The target is a bacterial spore coat protein.

Target sequence: MSERAKVVAVVQARMSSERLPGKVLMPLAGRPALWHIIERLKRVSQIDEIIIATSDRTDDDPIEALVSWLNTPGVRLFRGSRDDVLSRFYLALAQTEAEVVVRITGDTPLICVEHLERMLTHLLQSDAIGVDGHFARTGLTLGFGSEAYRVSALVDAHLLAMRPEEREHVTLFIKERPRVYPVEYLKPDPALCSEFRLTMDYPEDYALLREIYDALYRPGDIVDCRRVLEWLHRRPDLVERNAHCLQRSAR

Starting nanobody binder, numbered sequentially along the chain: EVQLVESGGGLVQAGGSLRLSCAASPFGVPLFSMGWYRQAPGKQRVVVASISSSGTTDYANSVKGRFTISRDNAKNTVYLQMNSLKPEDTAVYYCARIWKMTGKDYISWGQGTQVTVSS

The predicted pose of the binder on its target:
């Protein structure tokens, strides 16, 4: 393995949510959803540091309390603008020597470690500026996906993006300019693809994720994404419970 | 969902002491501000003591020097030590988990525990 670029995961997390207030702290198998995201990211061998990026508003003080309580080596907090999420990423990363950033949202307690490792391996060994593993372009199960970018593209976005939606949606500036910022959409293993909705935005999503975690989670381990899909294929009764929930347009 | 369960209430003579406990499950005490409120018959529920997630305490003037709020994060429990009790401390005491938001606090309540102070 050659000397590799430093990779930092930034988890954007807020307590506020239109459909599921406080979602990042809702319990799954007795632990907060955000705790599970952190534990899963700790299994990604290429990730050197994890930053929980939240707002400086009092609404988000419980997230700071969680990070403090965990006191986990390699996991820290950054607090910044609520609405200028791009600046929050930029400033969090400015405290590091990161060359690659992994963008994680607070609604993916089943983030796929396997696919993320493949994405990072590919990005580090290619000319790509970014790799996106979200369902919309790859078919990877909704809720397993993430995205990774060279920090130089994020710095450009921070310095050049003027539109409020580009500031809110972090990677939109980059994705809108594919000739300048080539982003690849890595094809997932077919065994990780499904039509299941495993993100956490609606109360029905939380109910499904709670069933999954209650059935499959073991202390000391993370829930295996392949096992989740195998289990859910035998449980159409559970899959139906959130089948009517609408996914917002990809950002 | 987080649940709050109070214990330690009862009947005590004036000048006596009681210790109230509030257990949160499955978690919550390390993450939020916690408080004790009380409601005397026919009156509004009022704050008695609070403790922030960082440990900063605040007390109603009527209980300063007599009551002490504390927390045990490992046990997910908050306590109210009540000394030098007076008949006017008679009330139902409620544990509260406080999520402070700009413009509005979200408060989750326990079931309450009765404290009765006889003269």
């Amino acid at each position: 393995m050659s000397e590799r670029a430093k990779v930092v995961a930034v988890v954007q997390a807020r307590m506020s949510s239109e459909r599921l207030p406080g979602k990042v702290l809702m319990p799954l198998a007795g632990r907060p959803a955000l705790w599970h995201i952190i534990e899963r990211l700790k299994r990604v061998s290429q990730i050197d540091e994890i930053i929980i990026a939240t707002s400086d508003r009092t609404d988000d003080d419980p997230i700071e309390a969680l990070v403090s309580w965990l006191n986990t080596p390699g996991v820290r907090l950054f607090r910044g603008s609520r609405d200028d999420v791009l600046s929050r990423f930029y400033l969090a990363l400015a405290q590091t020597e990161a060359e690659v950033v992994v963008r994680i949202t607070g609604d993916t307690p089943l983030i796929c470690v396997e696919h993320l490792e493949r994405m990072l391996t590919h990005l580090l060994q290619s000319d790509a500026i970014g790799v996106d593993g979200h369902f919309a372009r790859t078919g990877l199960t909704l809720g397993f996906g993430s995205e990774a970018y060279r920090v130089s593209a994020l710095v450009d976005a921070h310095l050049l993006a003027m539109r409020p939606e580009e500031r809110e949606h972090v990677t939109l500036f980059i994705k809108e300019r594919p000739r300048v910022y080539p982003v690849e959409y890595l094809k997932p293993d077919p065994a990780l693809c499904s039509e299941f909705r495993l993100t956490m935005d609606y109360p029905e999503d939380y109910a499904l994720l709670r069933e999954i975690y209650d059935a499959l989670y073991r202390p000391g381990d993370i829930v295996d994404c392949r096992r989740v899909l195998e289990w859910l294929h035998r449980r159409p009764d559970l899959v139906e419970r959130n089948a009517h929930c609408l996914q917002r347009s990809a950002r | 969902e987080v649940q709050l369960v109070e214990s330690g209430g009862g009947l005590v003579q004036a000048g006596g002491s009681l210790r109230l406990s509030c257990a949160a499950s499955p978690f919550g005490v390390p993450l939020f501000s916690m408080g004790w409120y009380r409601q005397a018959p026919g009156k509004q529920r009022v704050v008695v003591a609070s403790i922030s997630s960082s440990g900063t305490t605040d007390y109603a003037n009527s209980v300063k020097g007599r009551f002490t709020i504390s927390r045990d994060n490992a046990k997910n429990t908050v306590y109210l030590q009540m000394n030098s009790l007076k008949p006017e401390d008679t009330a139902v005491y409620y544990c509260a988990r406080i999520w402070k938001m700009t413009g509005k606090d979200y408060i989750s309540w326990g079931q309450g525990t009765q404290v009765t102070v006889s003269s």

All structures and effects described here come from computational prediction, and none has been confirmed by experiment.

## Variant 1

What does T102E, in the binder's CDR3 loop, do to the starting design?

Prediction: T102E is predicted to improve binding, and this variant becomes the running best. Glutamate keeps the backbone hydrogen bond to target D59 but trades threonine's side-chain bond to D59 for a salt bridge with target R82. That charge pair plausibly explains the gain. Nearby, binder M101 gains contact with target M15 and S16, while binder W99 loses its hydrogen bond to the D59 backbone.

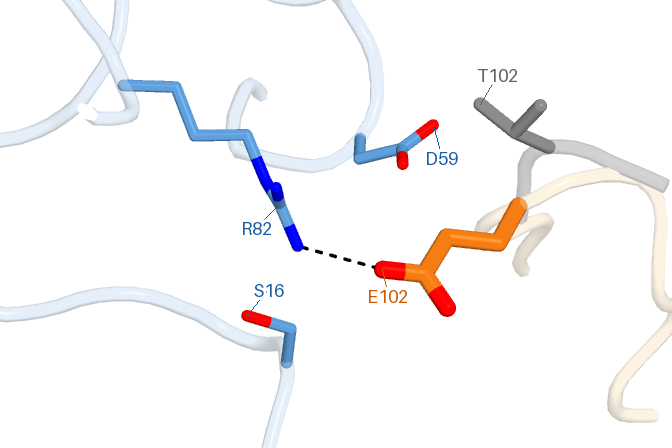
T102E near target S16, D59 and R82 (blue), with the old binder laid onto the new pose, the old side chain gray and the new one orange. Dashes in these pictures mark polar contacts in a single prediction; a bond that most other predictions lack is treated as absent in the text.

## Variant 2

With E102 in place, how do L31A in CDR1 and Y106W in CDR3 fare?

Prediction: The pair comes out far behind the running best in the prediction. Binder L31 had rested against target A65 and L66, and binder Y106 against target P21, but the variant cannot be placed reliably. Alanine may leave a hydrophobic gap, or tryptophan may crowd P21; their effects cannot be separated.

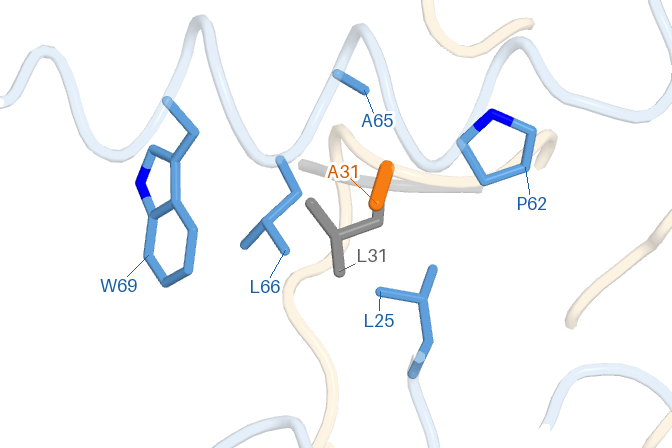
L31A laid onto the earlier design's pose, with target L25, A65 and L66.

## Variant 3

What follows from P26T and F27Y, neighbors in CDR1?

Prediction: Together they are predicted to impair binding. Threonine loses the proline's contacts with target P27 and G30. Tyrosine retains phenylalanine's contacts with target P27, G30, R31 and P32, reaches target L25 and W69, and hydrogen-bonds to the L25 backbone. Binder L31 also reaches W69. Losing the proline's packing and rigidity may outweigh these additions.

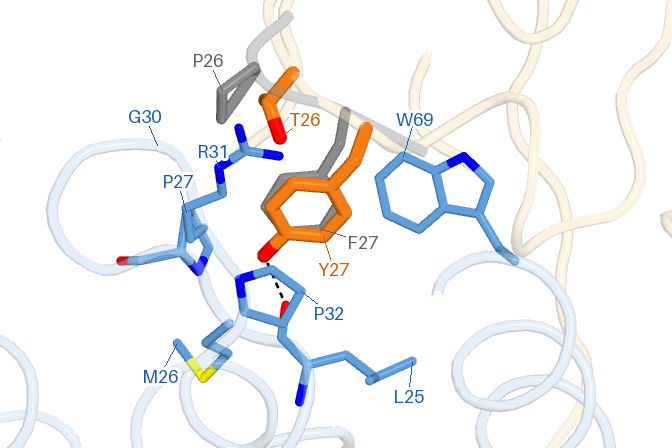
P26T and F27Y beside target L25, P27, G30, R31, P32 and W69.

## Variant 4

How does the binder respond to P30W in CDR1 plus S53Y in CDR2?

Prediction: These substitutions are predicted to impair binding severely. In the running best, binder P30 lies against target W69 and binder S53 grazes target A65. The variant has no dependable bound structure, so crowding of this target helix by the larger rings is only a possibility.

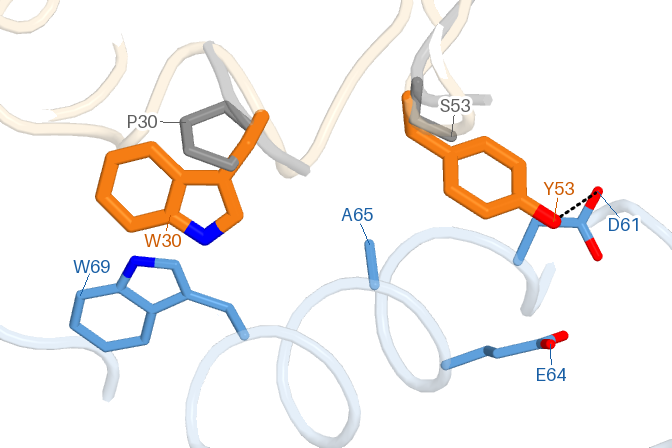
P30W and S53Y with target D61, E64, A65 and W69.

## Variant 5

What happens when F27Y is paired with M101K in CDR3?

Prediction: This variant falls far behind in the prediction, and its position on the target is uncertain. Binder F27 had covered target P27 and G30 through P32, while binder M101 met target M15, S16 and D59. Lysine's charge may be unwelcome beside the nonpolar M15, although the tyrosine could contribute.

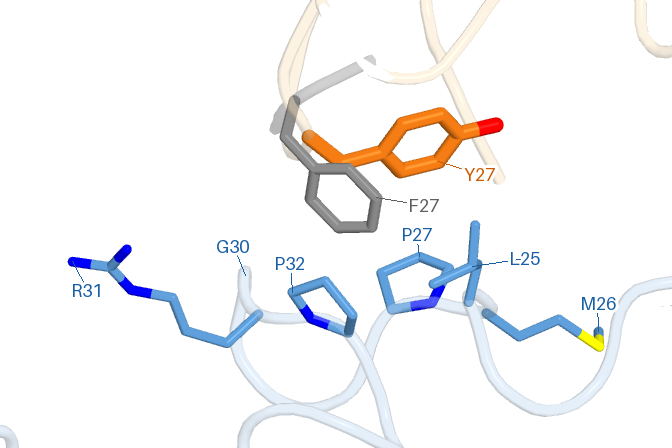
F27Y laid onto the earlier design's pose, near target P27, G30, R31 and P32.

## Variant 6

How do F27Y and P30W behave together in CDR1?

Prediction: They are predicted to impair binding greatly. The original residues lay against the target loop around P27 and against target W69, respectively, and no trustworthy arrangement emerges for their replacements. Both substitutions have appeared in other unfavorable pairs, but neither has been tested alone.

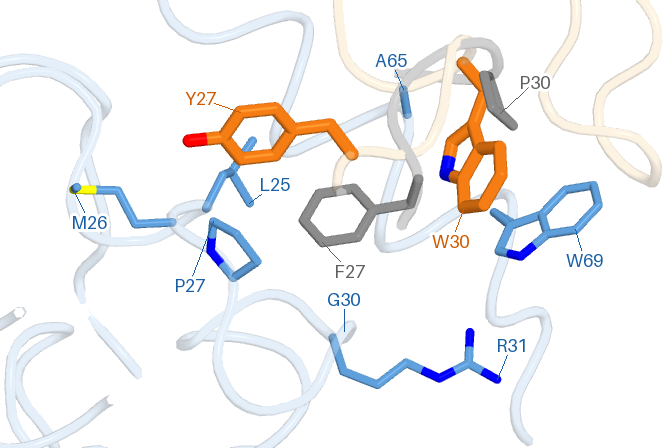
F27Y and P30W with target P27, G30, R31, A65 and W69.

## Variant 7

What is the effect of L31W in CDR1 with K100R in CDR3?

Prediction: The variant comes out far behind in the prediction, without a reliable binding mode. Binder K100 had only brushed target D59, and arginine preserves its charge. The likelier cause is therefore tryptophan, which may be too large for leucine's place against target A65 and L66.

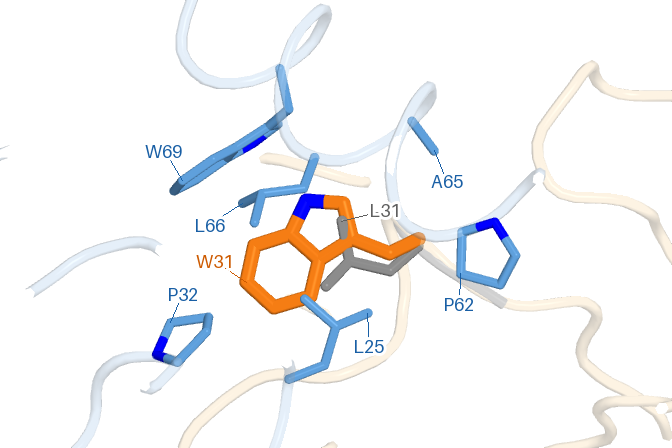
L31W among target L25, P62, A65, L66 and W69.

## Variant 8

Where do P26G in CDR1 and W99M in CDR3 leave the design?

Prediction: They leave it far behind in the prediction, with no convincing placement on the target. Binder P26 had contacted target P27 and G30, and binder W99 had covered target M15, P21 and G22. Removing both rings may take away more support than this interface can spare.

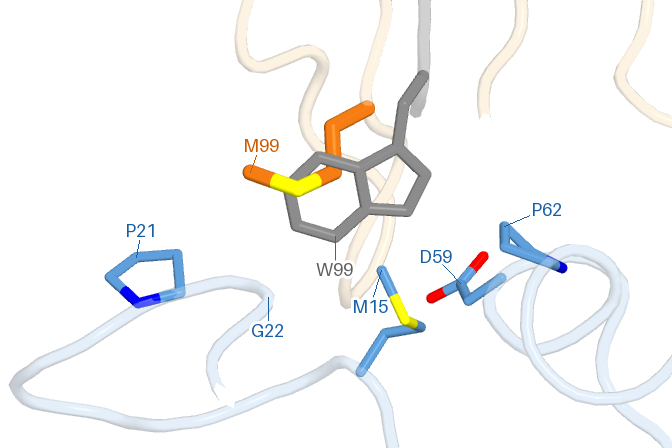
W99M near target M15, P21 and G22.

## Variant 9

What if the same positions take charged residues, through P26E and W99K?

Prediction: This combination is predicted to impair binding sharply. The complex is too uncertain to show new contacts. The old ones were largely nonpolar, including target P27 for the proline and target M15 and P21 for the tryptophan, so charged side chains may be poor partners there.

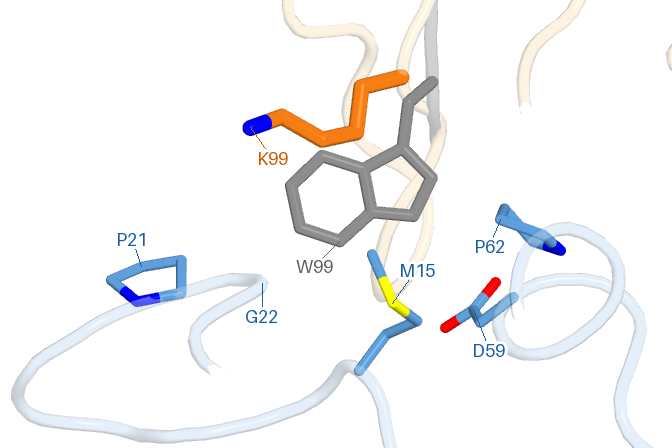
W99K with target M15, P21, G22 and D59.

## Variant 10

How do G28L in CDR1 and M101I in CDR3 compare with the running best?

Prediction: The pair comes out far ahead in the prediction, and both substitutions are carried forward. Where glycine had no consistent contact, binder L28 settles against target P32 and W69. Binder I101 keeps target M15 and S16 and exchanges target D59 for P21. Binder L31 also gains target L25, although binder P26 loses target G30 and binder F27 loses target P27 and G30. Better hydrophobic coverage probably explains the gain, but neither substitution can be credited alone.

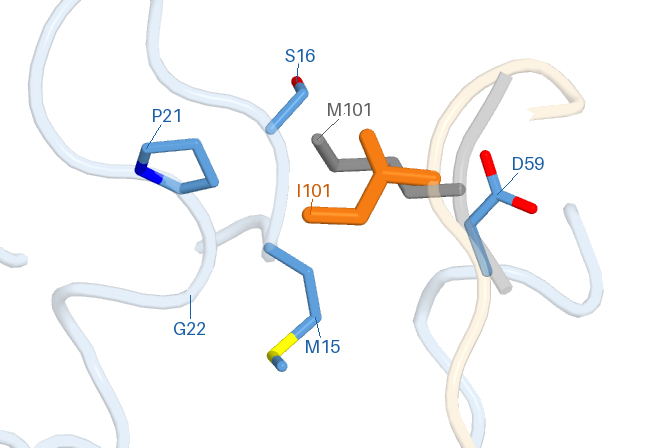
M101I beside target M15, S16, P21 and D59.

## Variant 11

With L28 and I101 added, what do P26F in CDR1 and K100S in CDR3 do?

Prediction: They are predicted to impair binding. Phenylalanine only skims target P27, where proline had fitted closely, and serine, like lysine, hardly meets target D59. Binder F32 gains contact with target P62, but the loss of the proline may matter more.

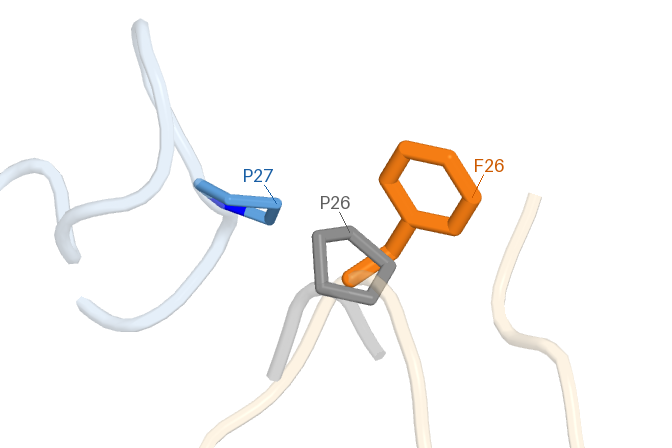
P26F next to target P27.

## Variant 12

What does P30F in CDR1 do by itself?

Prediction: P30F comes out behind in the prediction. The proline now makes only glancing contact with target A65 and W69, whereas phenylalanine lies firmly against W69. The contacts do not explain the setback; proline may help by shaping the binder's loop.

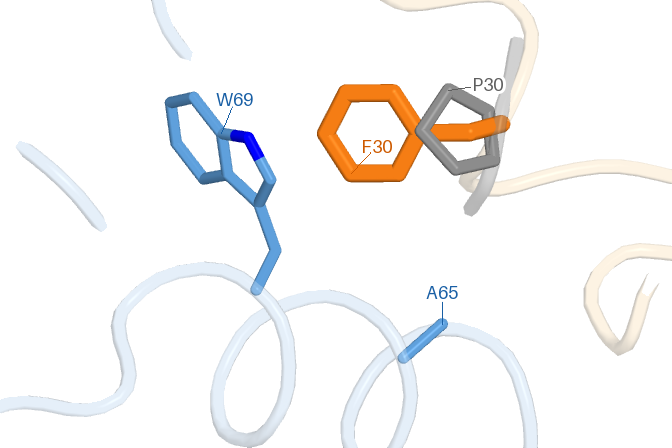
P30F with target A65 and W69.

## Variant 13

How does S53I in CDR2 affect the design?

Prediction: S53I is predicted to leave binding about the same and is not kept. Serine lightly touches target D61 and A65, while isoleucine sits against target D61 and P62. Any benefit from packing may be offset by placing a nonpolar group beside the charged D61.

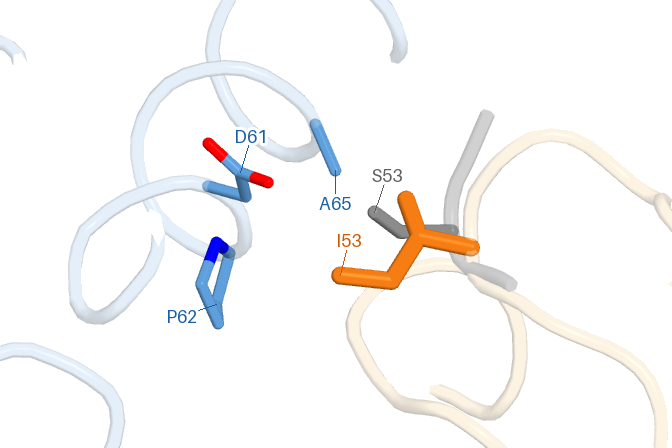
S53I near target D61, P62 and A65.

## Variant 14

What do P26G and W99M do now that the running best carries L28 and I101?

Prediction: The variant comes out about level in the prediction, so the running best stands. Glycine only grazes target P27, and methionine reduces tryptophan's coverage of target M15, P21 and G22 to a faint touch on M15. Binder E102 gains target S16. The same pair was very costly in variant 8, which suggests that L28, I101 or both reduce reliance on the original residues.

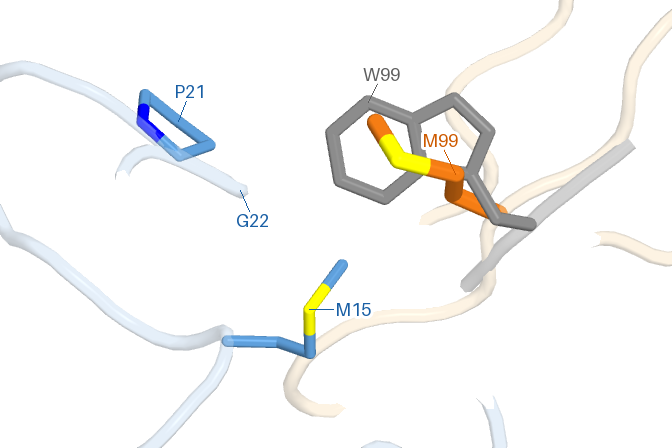
W99M beside target M15, P21 and G22.

## Variant 15

What results when W99M is combined instead with D105E, also in CDR3?

Prediction: This pair is predicted to improve binding and joins the running best. Methionine only brushes target M15 and P21, where tryptophan had packed closely, and neither acidic residue at binder position 105 makes a lasting contact. Binder E102 again gains target S16, but that also occurred in variant 14, so the contacts offer no clear explanation. Keeping binder P26, adding E105 or both may make the difference.

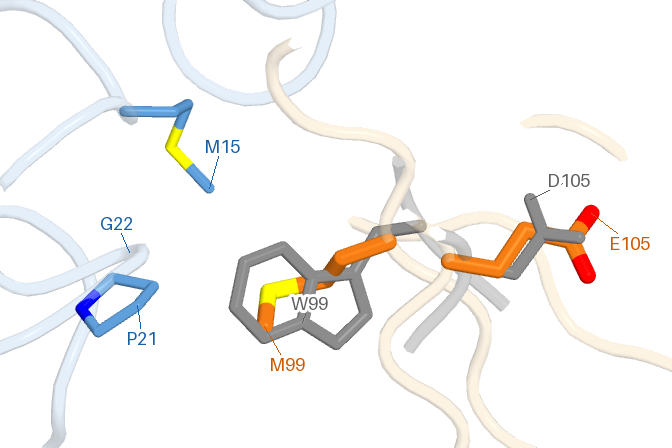
W99M and D105E with target M15, P21 and G22.

## Variant 16

How does L31M in CDR1 fare on this background?

Prediction: L31M comes out behind in the prediction, so leucine stays. Methionine keeps target A65 and L66 but exchanges target L25 for W69. Branched leucine may fill this hydrophobic site better than a longer, more flexible chain.

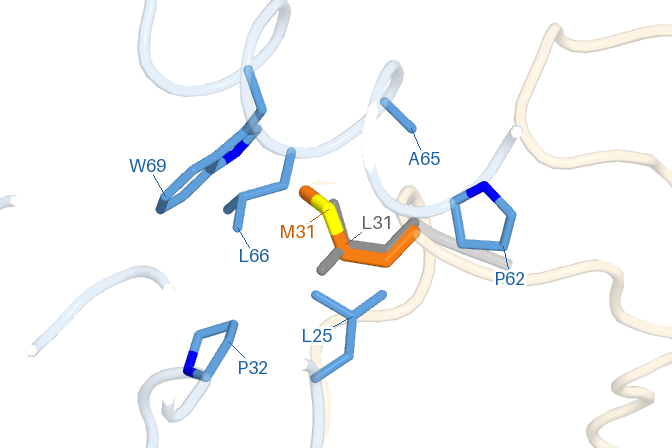
L31M among target L25, A65, L66 and W69.

## What the predictions favor

The best design overall is variant 15, which carries G28L, W99M, M101I, T102E and D105E. It comes out far ahead of the start in the prediction, with a confidently modelled interface.

Final sequence: EVQLVESGGGLVQAGGSLRLSCAASPFLVPLFSMGWYRQAPGKQRVVVASISSSGTTDYANSVKGRFTISRDNAKNTVYLQMNSLKPEDTAVYYCARIMKIEGKEYISWGQGTQVTVSS

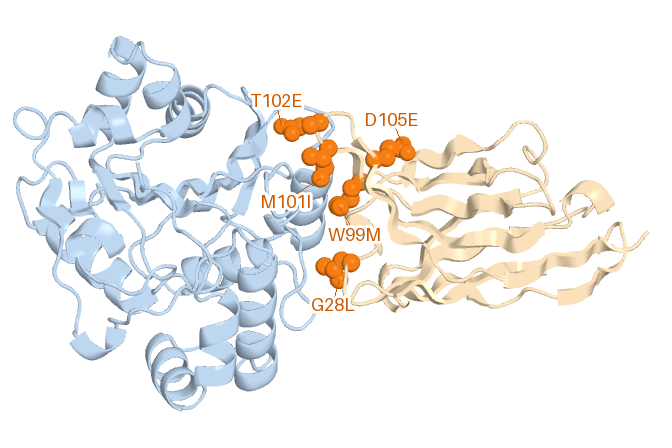
The final complex, with the target pale blue, the binder pale orange and the side chains that differ from the start as orange spheres.

The predictions favor mostly hydrophobic contacts from CDR1 and CDR3. In the binder's CDR1, they favor leucine at 28 against target P32 and W69, and leucine at 31 against target L25, A65 and L66. Binder P26 rests on target P27, and binder F32, never varied, on target L25. In CDR3, binder I101 covers target M15, S16 and P21, with the ring of binder Y106 also on P21. Glutamate at binder position 102 supplies the polar anchor, pairing with target R82 while its backbone bonds to target D59. Binder position 99 tolerates methionine once L28 and I101 are present.

The predictions argue against replacing the binder's prolines at 26 and 30 or its leucine at 31. Tyrosine at 27 and lysine at 99 or 101 also look unfavorable, though they appear only in pairs. Added contact alone, as at binder positions 30 and 53, is not enough to improve predicted binding.